# Shaping a nanobody against a universal stress protein

The target is a universal stress protein from Pseudomonadota: MFKNVLLAVDLNHDASWKKALPVAIANCKSTGARLHVVMVMPDFGMTIVATQFPKDFAKKLRDETERHLKEFVDKHVTPAIDAKYAVLAGGTVYELILRYAEQHSIDLIIMAAYRPDFKTFLLGPNAERVARHAKASVLVVRE

The starting nanobody, numbered sequentially along its chain: QVQLQESGGGLVQAGGSLRLSCAASGNISRFFAKGWYRQAPGKEREFVAAIFKSGDTSYADSVKGRFTISRDNAKNTVYLQMNSLKPEDTAVYYCASGLIAYWGQGTQVTVSS

This is the structural model for those sequences.
């Protein structure tokens, strides 16, 4: 049925993956689909912190996020699944997810419908925007 | 949920030192970035220092060489050692975990000339 599955995660908020990850794994195991686990870094030009970060900060943050995401995939995704991971940056969350999905021929996008507090990311609105604009099928996992 | 509480602020004379602590109610050792930010009156909140899960660090140019970020994962605590303090370091200092996902309430640091 589906051949390339994307799971969007925010590893700072367990609600973004705690229910969605098992759903993605079950789907990929049953179909033999490849799993892409992606995490979006915030666009620092649009955050509530309007300070200039050091030149090396963005690279260090990306490297650390990739390391963390790799560890997450190694720990939580069975080797029986062909899994890939990617850290996305340089845009809005939903746009980056949609672009990655098109570039990698994703036919199913899985996202959690959680809402962090007002002082953090609002992943719920991104799930809505992805569902509205994606060409792929979209599965929004509720808590 | 993670709750963060800063301590160690106060009044200090220029050239002096302070050590800030950030205690967390939840396990923060799993977060890939922890850090300190500050906000002076009438200014925007700015980055001060970060420590990554690997132990690597990053500092704002204005504090490099004077401030040191560290952590104690067993105590679920992040520290900021501030040496050679200047009046321009006067601000409310905020601890954050998960980059900017969780914030503390802030602790006032005032450096007199």

All structures and binding outcomes here are computed predictions, not laboratory measurements.

## The CDR loops and the target's helix

Binder Phe32 rests against target Met39, Leu61 and His68, Ser58 grazes the surface, and the Gly98 backbone hydrogen-bonds to target Asn12. Does p.Phe32Asp/p.Ser58Asn/p.Gly98Ser gain or lose affinity?

It loses a great deal of predicted affinity, so the starting design remains the current lead. No reliable binding pose emerges. A charge beside hydrophobic residues may be responsible, though the three replacements cannot be separated.

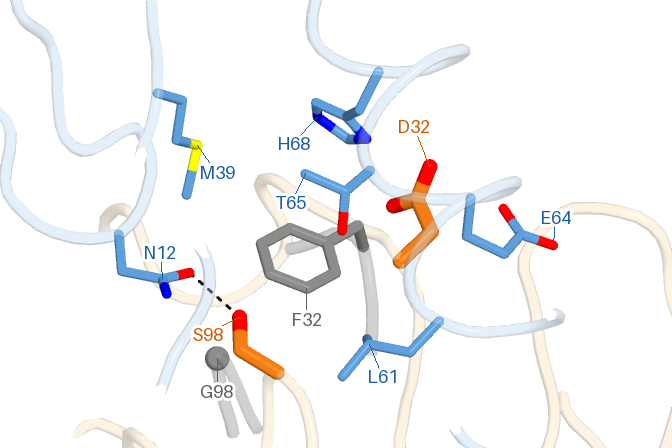
Replacements p.Phe32Asp/p.Gly98Ser near target Asn12, Met39, Leu61 and His68, with old side chains gray, new ones orange and target residues blue. The close-ups each come from a single predicted structure, whose polar contacts are dashed; some don't hold up in repeat predictions, and the text doesn't count them.

Binder Phe52 lies against target Phe57, Lys60, Leu61 and Glu64, while its Ser58 and Ala101 make only glancing contact. Should p.Phe52Ile/p.Ser58Ile/p.Ala101Ser be avoided?

Yes, predicted binding drops sharply. The nanobody cannot be placed with confidence, plausibly because it lacks the broad aromatic ring.

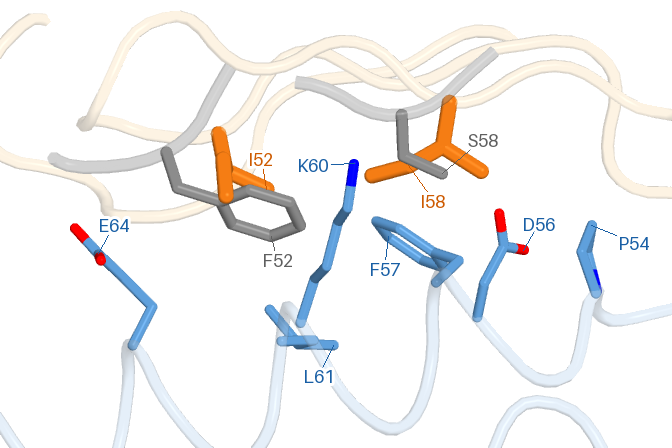
Replacements p.Phe52Ile/p.Ser58Ile near target Phe57, Lys60, Leu61 and Glu64.

Is binding gained or reduced with p.Thr57Tyr, at a binder position whose backbone hydrogen-bonds to target Lys60?

Neither; the prediction is about the same, and the replacement is not kept. Tyrosine preserves the bond, which probably depends little on the side chain.

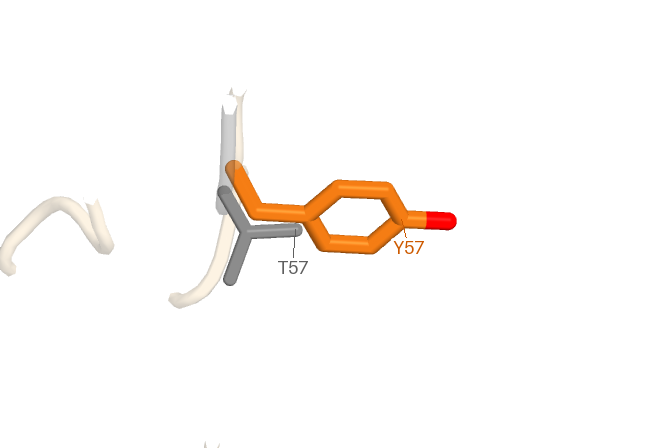
Replacement p.Thr57Tyr, with no target residue close enough to draw.

Binder Lys53 forms a salt bridge with target Glu71, Ser54 hydrogen-bonds to target Glu64, and Ala101 skims target Asn12 and His13. Does p.Lys53Arg/p.Ser54Val/p.Ala101Pro make a better, worse or equivalent binder?

A worse one, as modelled. In a shifted pose, arginine pairs with target Glu64 and Glu71, and proline meets target Phe44. Valine touches target Glu64 and Arg67 without serine's hydrogen bonds, a loss that may outweigh the gains.

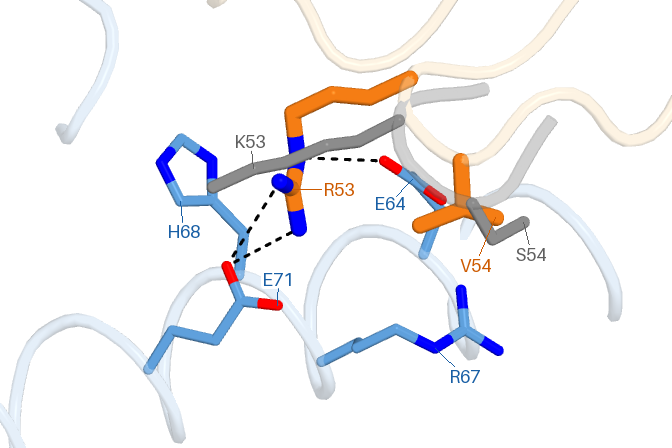
Replacements p.Lys53Arg/p.Ser54Val near target Glu64, Arg67, His68 and Glu71.

Binder Ser54 bonds to target Glu64, Ser58 hardly engages, and Tyr102 hydrogen-bonds to the target's Asn12 backbone. What happens if p.Ser54Gly/p.Ser58Val/p.Tyr102Phe is introduced?

Predicted binding decreases. Valine covers target Pro54, Phe57 and Lys60, and phenylalanine meets target His13. However, glycine keeps only the backbone bond, and binder Asp56 loses its salt bridge to target Lys60. The added packing apparently fails to compensate.

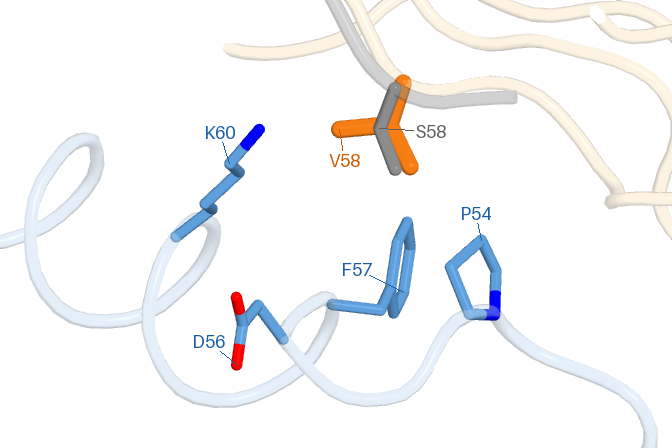
Replacement p.Ser58Val near target Pro54, Asp56, Phe57 and Lys60.

Binder Phe32 contacts target Met39, Leu61 and His68, whereas the binder's Ser58 and Ala101 scarcely reach the surface. Does p.Phe32Asn/p.Ser58Lys/p.Ala101Arg gain or lose affinity?

It loses predicted affinity. Asparagine hydrogen-bonds to target Thr65 and His68, while lysine and arginine form salt bridges with target Asp56 and Asp10, respectively. These polar links may be poor substitutes for hydrophobic contact at binder position 32.

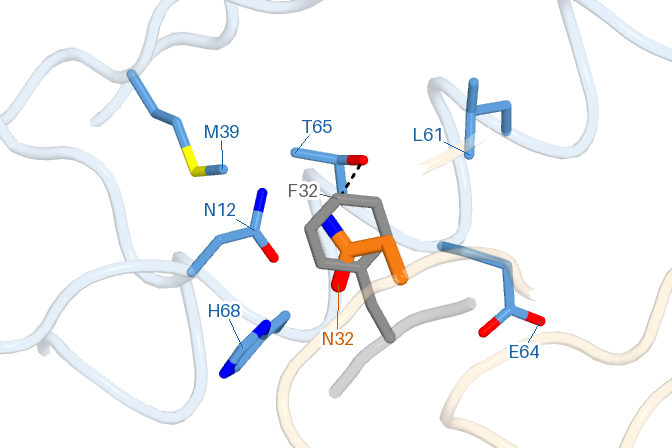
Replacement p.Phe32Asn near target Met39, Leu61, Thr65 and His68.

## CDR2, CDR3 and the target's loops

Binder Ser54 and Tyr102 hydrogen-bond to target Glu64 and Asn12, respectively, and binder Ser58 brushes the surface. Should p.Ser54Pro/p.Ser58Thr/p.Tyr102Asp be avoided?

Yes, computed binding drops. Aspartate bonds to target His13, threonine stays marginal, and several CDR1 contacts disappear. Proline, lacking both a hydroxyl and a backbone NH, makes no lasting contact, which probably contributes.

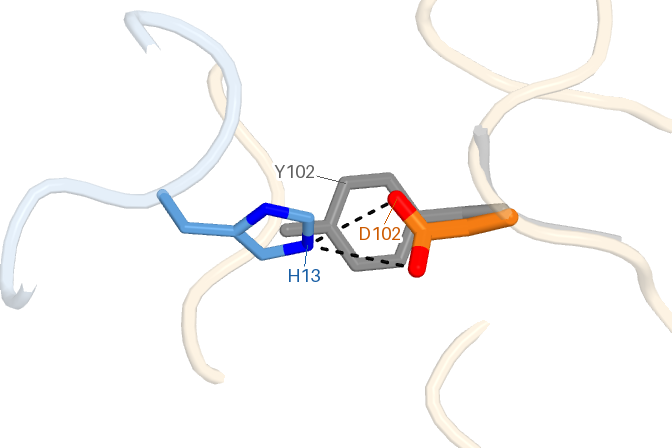
Replacement p.Tyr102Asp beside target His13, with the old binder laid onto the new pose.

Binder Ile100 has no consistent contact with the target. Is binding gained or reduced with p.Ile100Leu?

Neither; predicted binding is essentially unchanged, and isoleucine stays. Leucine reaches target Phe44, but gains seem to be offset by losses elsewhere, including the salt bridge to target Glu71.

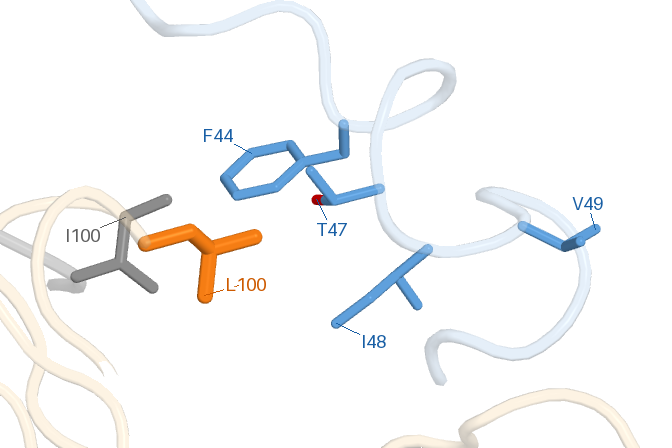
Replacement p.Ile100Leu near target Phe44, Thr47, Ile48 and Val49.

## The hydrophobic patch around target Leu61

Binder Phe32 and Phe52 both press on target Leu61 and its neighbors, while binder Ala33 only grazes it. Is p.Phe32Ile/p.Ala33Trp/p.Phe52Ile better, worse or equivalent?

It is predicted to be worse. The pose moves, with tryptophan against target Phe53 and Leu61, and binder Ile32 against target Leu61, Glu64 and His68. Binder Ile52 retains only target Phe57 and Lys60, suggesting that shape matters as well as hydrophobicity.

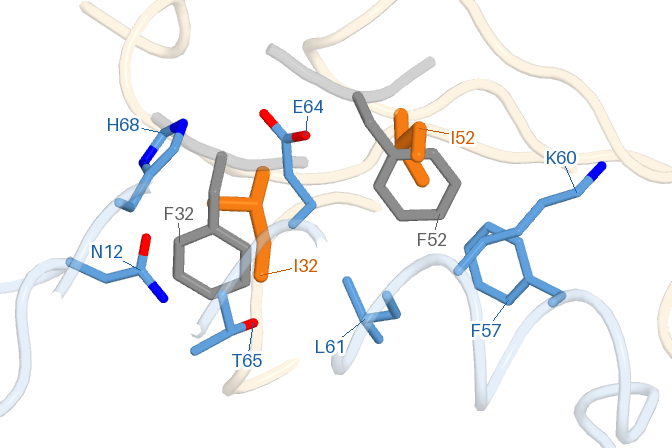
Replacements p.Phe32Ile/p.Phe52Ile near target Phe57, Lys60, Leu61 and His68.

Binder Phe52 spans the target helix from Phe57 to Glu64, binder Asp56 pairs with target Lys60, and Tyr102 bonds to target Asn12. What does introducing p.Phe52His/p.Asp56Glu/p.Tyr102Asp do?

Modelled binding decreases steeply. Without a dependable pose, contacts cannot explain this, though polar histidine may suit the patch poorly.

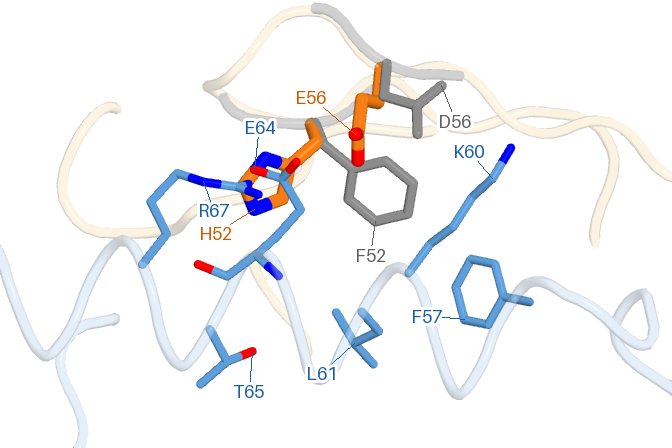
Replacements p.Phe52His/p.Asp56Glu laid onto the earlier design's pose, near target Phe57, Lys60, Leu61 and Glu64.

Binder Arg30 pairs with target Asp14 and bonds through its backbone to target His68. Binder Lys53 pairs with target Glu71, and Leu99 nestles among target Pro42, Phe44, Phe57 and Leu61. Does p.Arg30Gln/p.Lys53Arg/p.Leu99Phe gain or lose affinity?

It gains predicted affinity and becomes the current lead. Phenylalanine keeps leucine's partners and adds target Phe53. Glutamine and arginine each add a hydrogen bond to target His68; the bridge to target Glu71 survives, while that to Asp14 goes. Fuller packing and the new bonds could both help, but neither is isolated.

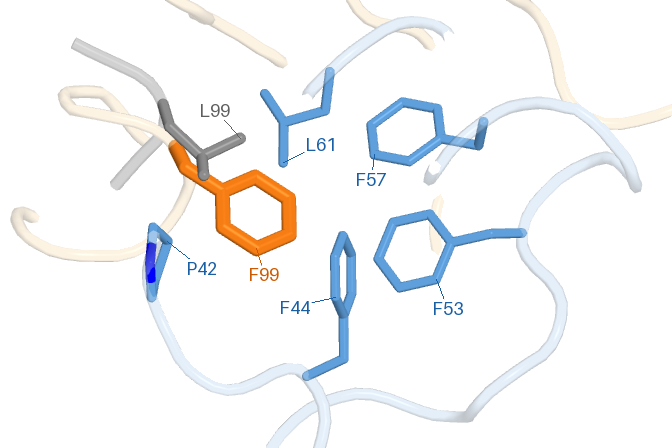
Replacement p.Leu99Phe among target Pro42, Phe44, Phe53, Phe57 and Leu61.

In the current lead, Phe32 touches target Asn12, Met39, Pro42 and Leu61, with a backbone bond to that Asn12. Should p.Phe32Val be avoided?

No, it greatly boosts predicted binding and is carried forward. Valine settles against target Leu61, Glu64 and Thr65. A compact hydrophobic side chain probably fits this helix better than a bulky ring. The similar isoleucine appeared only alongside other replacements, which may have masked its effect.

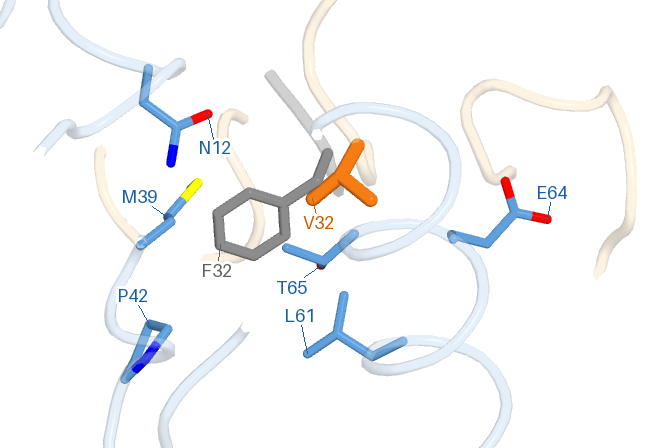
Replacement p.Phe32Val near target Asn12, Leu61, Glu64 and Thr65.

## Around target His13, Phe57 and Glu64

Binder Ala33 and Ala101 lightly touch target Leu61 and His13, respectively, while binder Tyr102 hydrogen-bonds to target Asn12 and His13. Is binding gained or reduced with p.Ala33Met/p.Ala101Asp/p.Tyr102Val?

Gained, according to the prediction, and all three join the current lead. Methionine reaches target Phe57 and Leu61, and aspartate bonds to target His13 despite the nearby negative charge of target Asp10. Together they may outweigh the bonds that valine gives up.

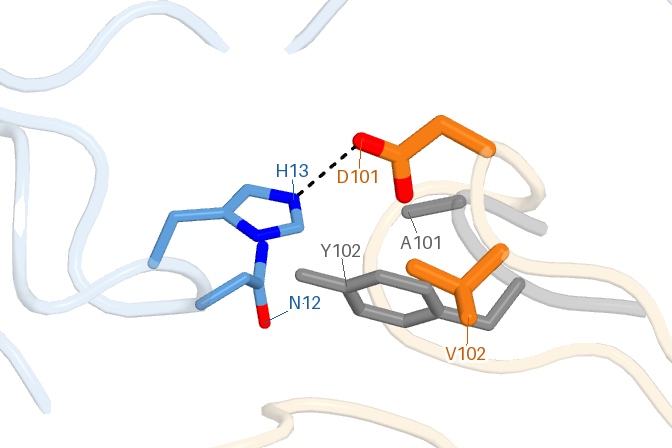
Replacements p.Ala101Asp/p.Tyr102Val beside target Asn12 and His13.

Binder Ser54 holds target Glu64 through both backbone and hydroxyl. Does p.Ser54Thr give a better, worse or equivalent binder?

A roughly equivalent one in the prediction, so serine stays. Threonine keeps both bonds and adds packing against target Glu64 and Arg67, suggesting that the hydroxyl matters more than extra bulk.

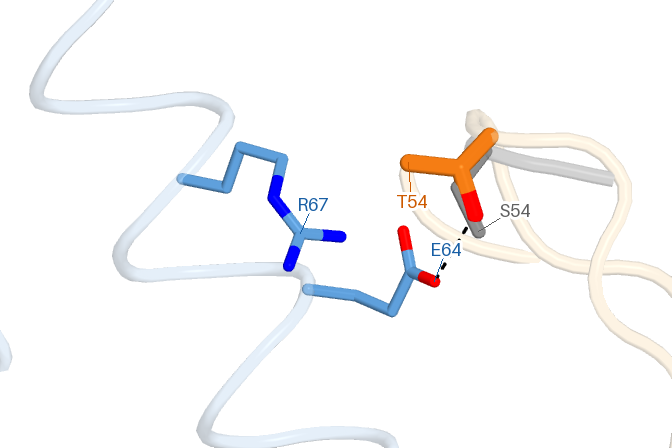
Replacement p.Ser54Thr beside target Glu64 and Arg67.

Binder Phe31 leans on target Asn12, while binder Met33 and Phe52 share target Phe57 and Leu61. What happens with p.Phe31Arg/p.Met33Pro/p.Phe52Leu?

Predicted binding decreases greatly, and the current lead stands. Arginine finds no stable partner, proline merely grazes target Asn12, and leucine retains only target Lys60 and Glu64. Lost coverage of the hydrophobic patch is a likely cause.

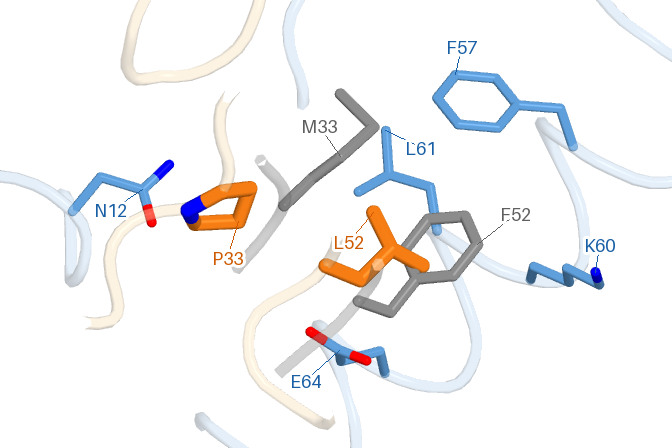
Replacements p.Met33Pro/p.Phe52Leu near target Asn12, Phe57, Lys60, Leu61 and Glu64.

## The whole interface

The best design, predicted to bind far better than the start, carries p.Arg30Gln/p.Phe32Val/p.Ala33Met/p.Lys53Arg/p.Leu99Phe/p.Ala101Asp/p.Tyr102Val: QVQLQESGGGLVQAGGSLRLSCAASGNISQFVMKGWYRQAPGKEREFVAAIFRSGDTSYADSVKGRFTISRDNAKNTVYLQMNSLKPEDTAVYYCASGFIDVWGQGTQVTVSS

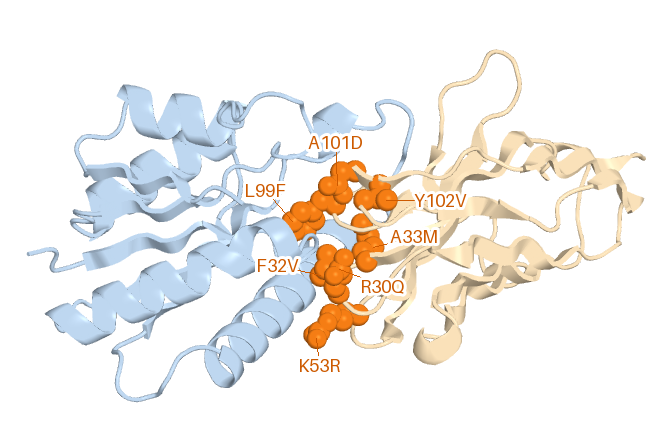
The final complex, with the target pale blue, the binder pale orange and side chains that differ from the start as orange spheres.

The predictions favor well-fitted hydrophobic side chains around target Phe57 and Leu61. On the binder, that means compact valine at 32, the only gain traced to a single replacement, with phenylalanine retained at 52. Binder Met33 and Phe99 extend this core, although each arrives in a group. Framework Tyr37 and Phe47, never varied, cover target Phe53.

Around the core, the favored design offers a hydroxyl at 54 for target Glu64, arginine at 53 for target His68 and Glu71, and aspartates at 56 and 101 for target Lys60 and His13, respectively.

The predictions disfavor combinations that make binder position 32 polar, replace Phe52 or remove the hydroxyl at 54, even when new contacts form elsewhere.